# Side-chain replacements in a minibinder for a dioxygenase subunit

Target, the benzoate/toluate 1,2-dioxygenase beta subunit from Pseudomonadota: MSGALTRGEAEDLLYREAMLIDANRFSEWLELFTPDTEFWMPAWRDEVTLTQDPDRELSLIYYKGRRNLEDRVMRLTSGLSTASAPLPRVVHQVTNVLVTGEGEVSAAFTCHRFDVRMNRADCFFGRYEYRLVRVEDAWRIARKKIILLNDTIPTVVDINAI

Starting binder, 91 residues: GRRYYQYYRFDKEDYRRNPERFRVLLQPLQNEFNRYPADFDFEEELDKVDLSSPEELLEFLDRVEEEVKKNSKFSDAVLEYIDELKEIVSQ

Predicted structure:
Amino acid sequence: MSGALTRGEAEDLLYREAMLIDANRFSEWLELFTPDTEFWMPAWRDEVTLTQDPDRELSLIYYKGRRNLEDRVMRLTSGLSTASAPLPRVVHQVTNVLVTGEGEVSAAFTCHRFDVRMNRADCFFGRYEYRLVRVEDAWRIARKKIILLNDTIPTVVDINAI
Amino acid sequence: GRRYYQYYRFDKEDYRRNPERFRVLLQPLQNEFNRYPADFDFEEELDKVDLSSPEELLEFLDRVEEEVKKNSKFSDAVLEYIDELKEIVSQ
């Protein structure tokens, strides 16, 4: 039955995304996105202002097109060629999922990341803004915006921690 | 003018103790090179840099600046940020 996006459908997709990325199931995670998806984490320009235009301003992450996201996954996983460089352990907690417009979803997130090699725990937190579109029988991510609220982070934030 | 200095709160001593934190300051530049592919591989070239060496960091930033100037698709904000980072490294 087709229709407007429900909160249950939004929750199912967001929770599945989190589960897939936490389990390092990147191929399945990528299939959640449309081919022309946008994946955007704007930068803070000051204490209160985020960048607004990724074409004219800096972003922490901005990938236009799923191909760019695929390339990032490939680079992230290529460092696993040595026995001493395991991927960090991550868990995402996603809450406050609301449908805020046609295909528009907002949420809050917290990601706990444990760097096994460095024995260091980090926490990244913020808000998500999604644009979802229906493709055949499934909802897909046409845009994921990550508003990272951490001002000080100890290391680079990559796609598996947001 | 506008400044894009995220995570700028590292002081010089914190940076010396945790040179990897400079990678956080470099993340917006890394993103620009992910958006506009070039022969210059930002991450591979950065991996060759001794992050505890201000001299090597400045040389790297000079190379990044040169690469940005070769491609008009990079916004002026990128060059402004490189200048800001050079000021931080030079302190």

The target site comprises a strand (L60–Y63), helical residues N68, R72 and R75, and loops within A43–S59 and N150–D158. All structures and binding changes here are computed, and none has been measured.

Each candidate makes replacements in the parent, the best binder so far.

## Candidate 1

Q: Binder Y7 rests against target D151, while binder P28 and Y81 meet target L58. Following Y7E, P28A and Y81F, how does binding compare with the parent's?

A: It is predicted to be worse, so the parent stays. Binder F81 keeps target L58, but A28 loses it and E7 has no stable partner. Lost packing and repulsion from target D151 may both contribute.

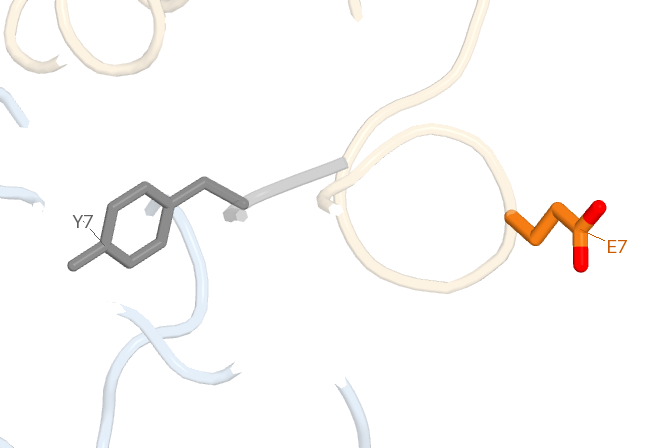
Y7E, old binder overlaid on the new pose: old side chain gray, new orange, with no target residue (otherwise blue) near enough to draw. Only one of the repeated predictions is pictured each time, with dashes for its possible hydrogen bonds; a bond that most other predictions lack is treated as absent in the text.

## Candidate 2

Q: Binder R2 grazes target R45, V24 touches target I153 and T155, and R35 engages target P54, D55 and Y62. How does the R2S, V24A, R35M variant bind?

A: About as the parent does, by prediction, and the parent stays. Binder A24 keeps only target T155, and M35 only target Y62. A new hydrogen bond from binder Q27 to target L60 may help offset the losses.

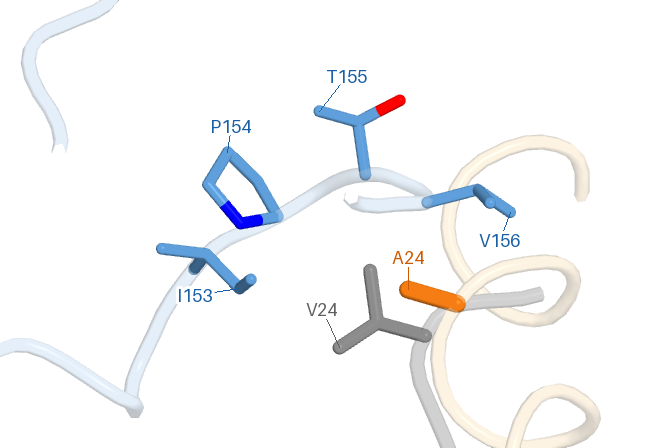
V24A beside target I153–V156.

## Candidate 3

Q: Binder F10 has no steady contact, E43 in helix 3 salt-bridges target R72 and R75, and A77 skims target R56–L58. Where do F10Y, E43D and A77H place this candidate?

A: Behind the parent in predicted binding. Binder D43 keeps only the bridge to target R72. Shorter reach is a possible cause, though the accompanying replacements could matter too.

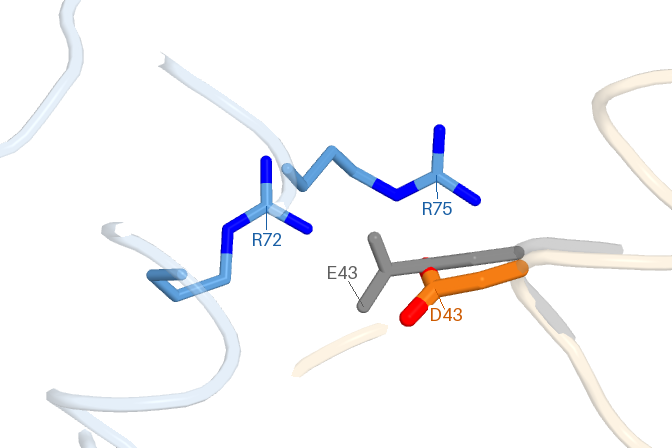
E43D with target R72 and R75, old binder overlaid.

## Candidate 4

Q: Binder Q6 lacks a stable partner, Q30 grazes target R72, and E43 pairs with target R72 and R75. True or false: with Q6I, Q30N and E43I, binding falls below the parent's.

A: True, according to the prediction. Binder I6 stays free and N30 still grazes target R72. Binder I43 lies against target R75 but forms neither salt bridge, plausibly a cost at this basic patch.

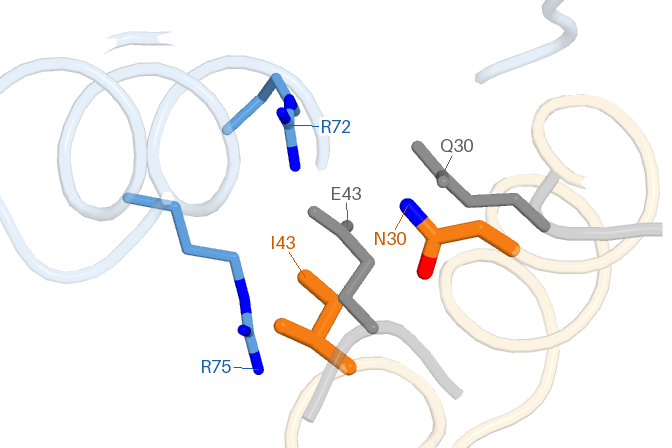
E43I and Q30N beside target R72 and R75.

## Candidate 5

Q: In binder helix 2, Q30 brushes target R72, while N31 covers target L60–Y62 and hydrogen-bonds to the Y62 backbone. Do Q30D and N31L improve complementarity?

A: No, modelled binding worsens. Binder D30 only skims the target arginines, L31 touches target I61 and Y63, and binder D41 loses its bridge to target R75. Leucine's side chain cannot hydrogen-bond to the strand, which probably matters.

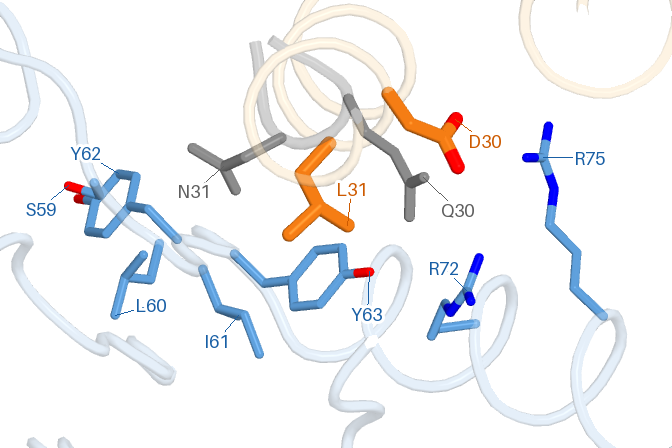
N31L and Q30D with target S59–Y63, R72 and R75.

## Candidate 6

Q: Binder R23 grazes target V156, E32 leans on target L58, and R35 salt-bridges target D55. Following R23E, E32F and R35W, how does binding compare?

A: It is computed to be worse than the parent's. The pose shifts, with binder E23 bridging target R72 and R75, F32 losing contact, and W35 merely resting on target D55. The shift may spoil helix 2's fit, since binder V24, Q27 and P28 also lose contacts.

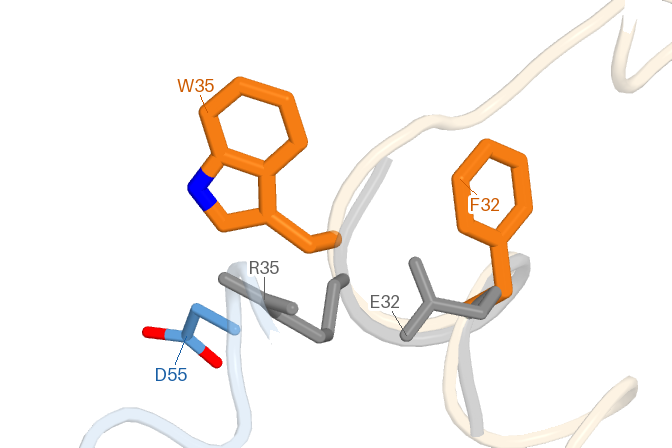
R35W and E32F with target D55, old binder overlaid.

## Candidate 7

Q: Binder Y7 touches target D151, E43 bridges target R72 and R75, and V78 brushes target L58. How does the Y7F, E43R, V78T variant bind?

A: More weakly than the parent, by prediction. Binder F7 loses its partner, while T78 changes little. Binder R43 brings positive charge beside both target arginines, so repulsion is a likely contributor.

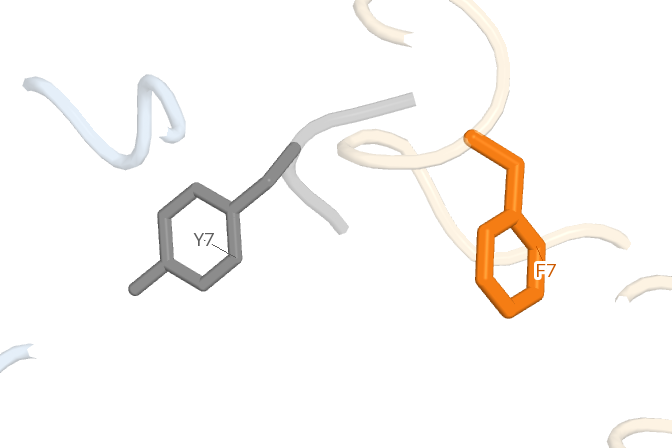
Y7F, old binder overlaid, with no target residue near enough to draw.

## Candidate 8

Q: Binder Y7 meets target D151, N31 bonds to the target Y62 backbone, and loop residue S75 touches target R56. Where do Y7N, N31T and S75P place this candidate?

A: Ahead in predicted binding, and it becomes the parent. Binder N7 hydrogen-bonds to the target backbone at D151 and I153, and binder Q6 does so at target W44 and N150. Binder T31 covers target S59–Y62 and bonds to the L60 backbone, while P75 keeps target R56. The added hydrogen bonds may explain the gain, but no replacement is tested alone.

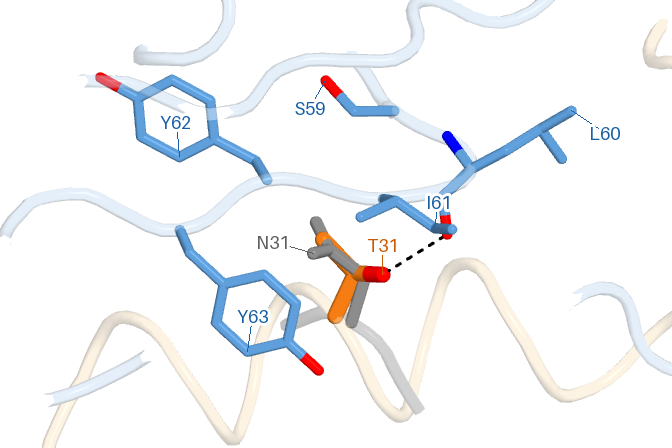
N31T against target S59–Y63.

## Candidate 9

Q: Binder Q6 bonds to target W44 and N150, Y8 touches target D151, and E67 in helix 4 has no steady contact. True or false: with Q6R, Y8L and E67V, binding falls below the parent's.

A: False; predicted binding improves, and all three carry forward. Binder R6 salt-bridges target E47 and D151, L8 settles on target L60, and V67 stays uninvolved. Arginine plausibly suits these acidic loops, and leucine its hydrophobic neighbour.

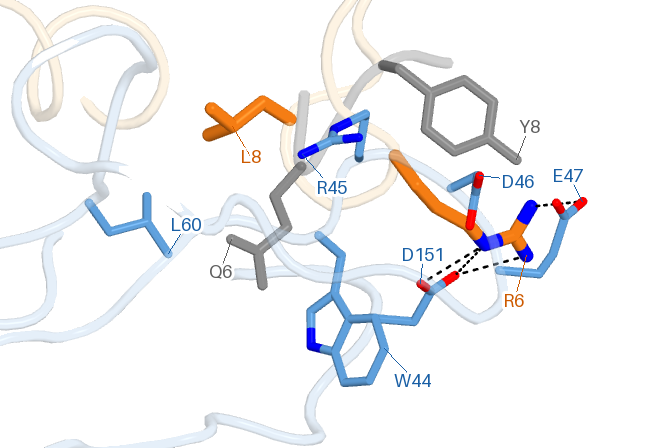
Q6R and Y8L with target W44–E47, L60 and D151, old binder overlaid.

## Candidate 10

Q: Binder R35 engages target P54, D55 and Y62, and loop residue D41 pairs with target R75. Do R35Q and D41E improve complementarity?

A: No, computed binding worsens. Binder E41 keeps the bridge, while Q35 turns to target K64 and N68. Since methionine was tolerated in candidate 2, this redirection may matter more than losing arginine's charge.

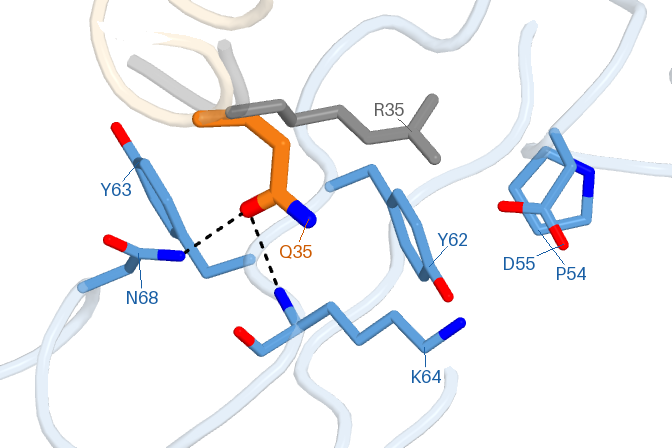
R35Q among target P54, D55, Y62–K64 and N68.

## Candidate 11

Q: On binder helix 2, Q30 grazes target R72, and N34 hydrogen-bonds to target Y63. Following Q30R and N34D, how does binding compare?

A: It is predicted to be better, making this the parent. Binder D34 keeps target Y63, adding a salt bridge to target R72 and a backbone hydrogen bond to target N68. Binder R30 bridges target D158. The new pairs apparently outweigh placing R30 near the like-charged target R72.

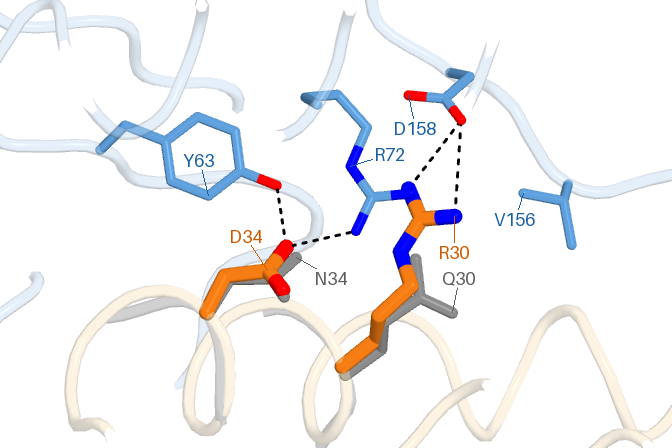
N34D and Q30R with target Y63, R72, V156 and D158.

## Candidate 12

Q: Binder Y4 skims target R45, N7 bonds to the target W44 backbone, and P28 touches target L58. How does the Y4E, N7Y, P28L variant bind?

A: More weakly than the parent, as modelled. Binder E4 bridges target R45 and L28 adds target L60. However, binder Y7 trades its hydrogen bond for packing and seems to displace binder L8 from target L60, perhaps unsettling the loop.

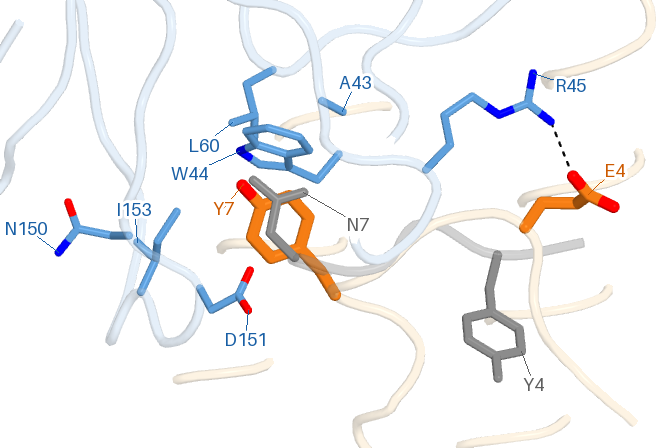
N7Y and Y4E with target A43–R45, L60, N150, D151 and I153, old binder overlaid.

## Candidate 13

Q: Binder L8 touches target L60, Q27 bonds to the target V157 backbone, and E43 bridges target R72 and R75. Where do L8M, Q27L and E43D place this candidate?

A: Behind the parent in expected binding. Binder M8 keeps its partner, and D43 retains both bridges this time. Binder L27 exchanges its hydrogen bond for contact with target L60 and I61, a plausible source of the loss.

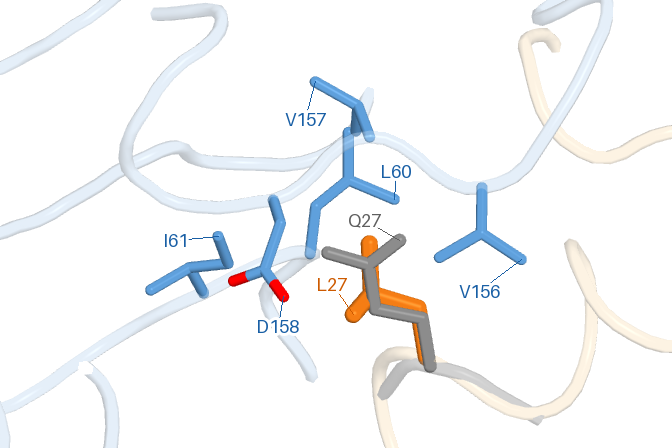
Q27L with target L60, I61 and V156–D158.

## Candidate 14

Q: Binder L8 and E32 lie against target L60 and L58, respectively. True or false: with L8M and E32Y, binding falls below the parent's.

A: True, it is predicted to bind less well. Binder M8 holds target L60, but Y32 loses contact, as F32 did. An aromatic ring may fit poorly here, although L8M could share the blame.

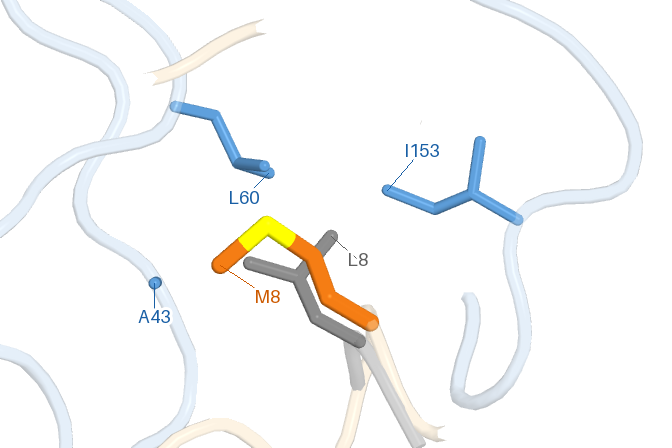
L8M near target A43, L60 and I153.

## Candidate 15

Q: Binder R21 bonds to the target I153 backbone, R23 touches target V156, and R30 bridges target D158. Do R21Q, R23A and R30K improve complementarity?

A: No, predicted binding worsens. Binder Q21 and A23 only brush that loop. Binder K30 loses the bridge yet remains near target R72, probably leaving the repulsion uncompensated.

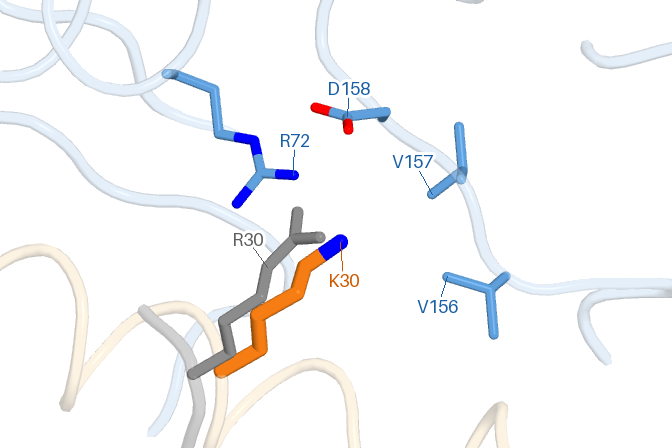
R30K with target R72 and V156–D158.

## Candidate 16

Q: Binder V24 touches target I153 and T155, D34 engages target Y63, N68 and R72, and R35 bridges target D55. Following V24E, D34G and R35S, how does binding compare?

A: It is predicted to be far worse than the parent's. Binder E24 keeps only target T155, G34 has no stable contact, and S35 bonds to target N68. Candidate 2 tolerated other replacements at 24 and 35, so suspicion falls on helix-weakening glycine and the lost aspartate, without proof.

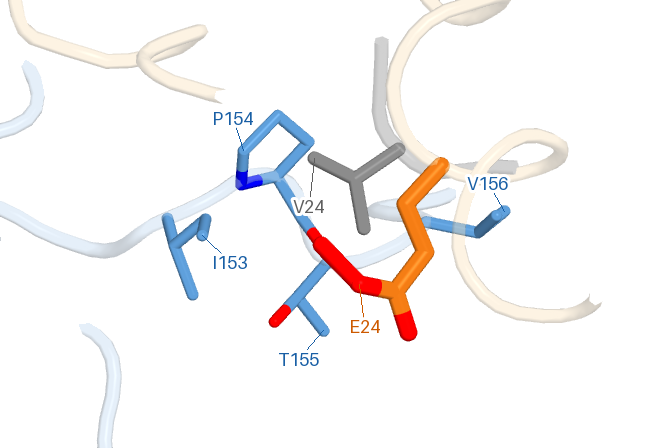
V24E beside target I153–V156.

## What the target wants

Candidate 11 is the best design, with predicted binding far better than the start's. It carries Q6R, Y7N, Y8L, Q30R, N31T, N34D, E67V and S75P.

Final sequence: GRRYYRNLRFDKEDYRRNPERFRVLLQPLRTEFDRYPADFDFEEELDKVDLSSPEELLEFLDRVEEVVKKNSKFPDAVLEYIDELKEIVSQ

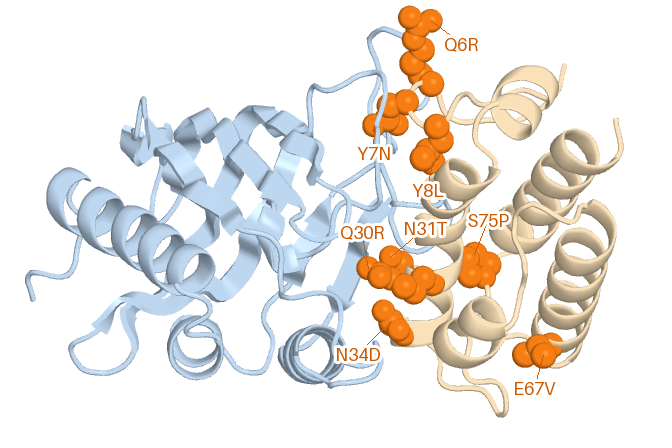
The final complex, target pale blue and binder pale orange, with side chains changed from the start as orange spheres.

Because replacements come in groups, individual preferences are inferences. In the binder's N-terminal loop, the predictions favor positive R6 between target E47 and D151, small polar N7 against the target backbone, and hydrophobic L8 on target L60.

Along binder helix 2, they favor Q27 and T31 for hydrogen bonds to the target backbone, R30 for reaching target D158, and acidic D34 for target Y63 and R72. Binder P28, E32 and Y81 cover target L58, while acidic binder D41 and E43 face the target's R72/R75 patch. Binder R35 pairs with target D55, though methionine appears tolerable.

The predictions disfavor designs with leucine at binder position 27 or 31, aromatics at 32, lysine at 30, glycine at 34, or a shorter, nonpolar or positive side chain at 43.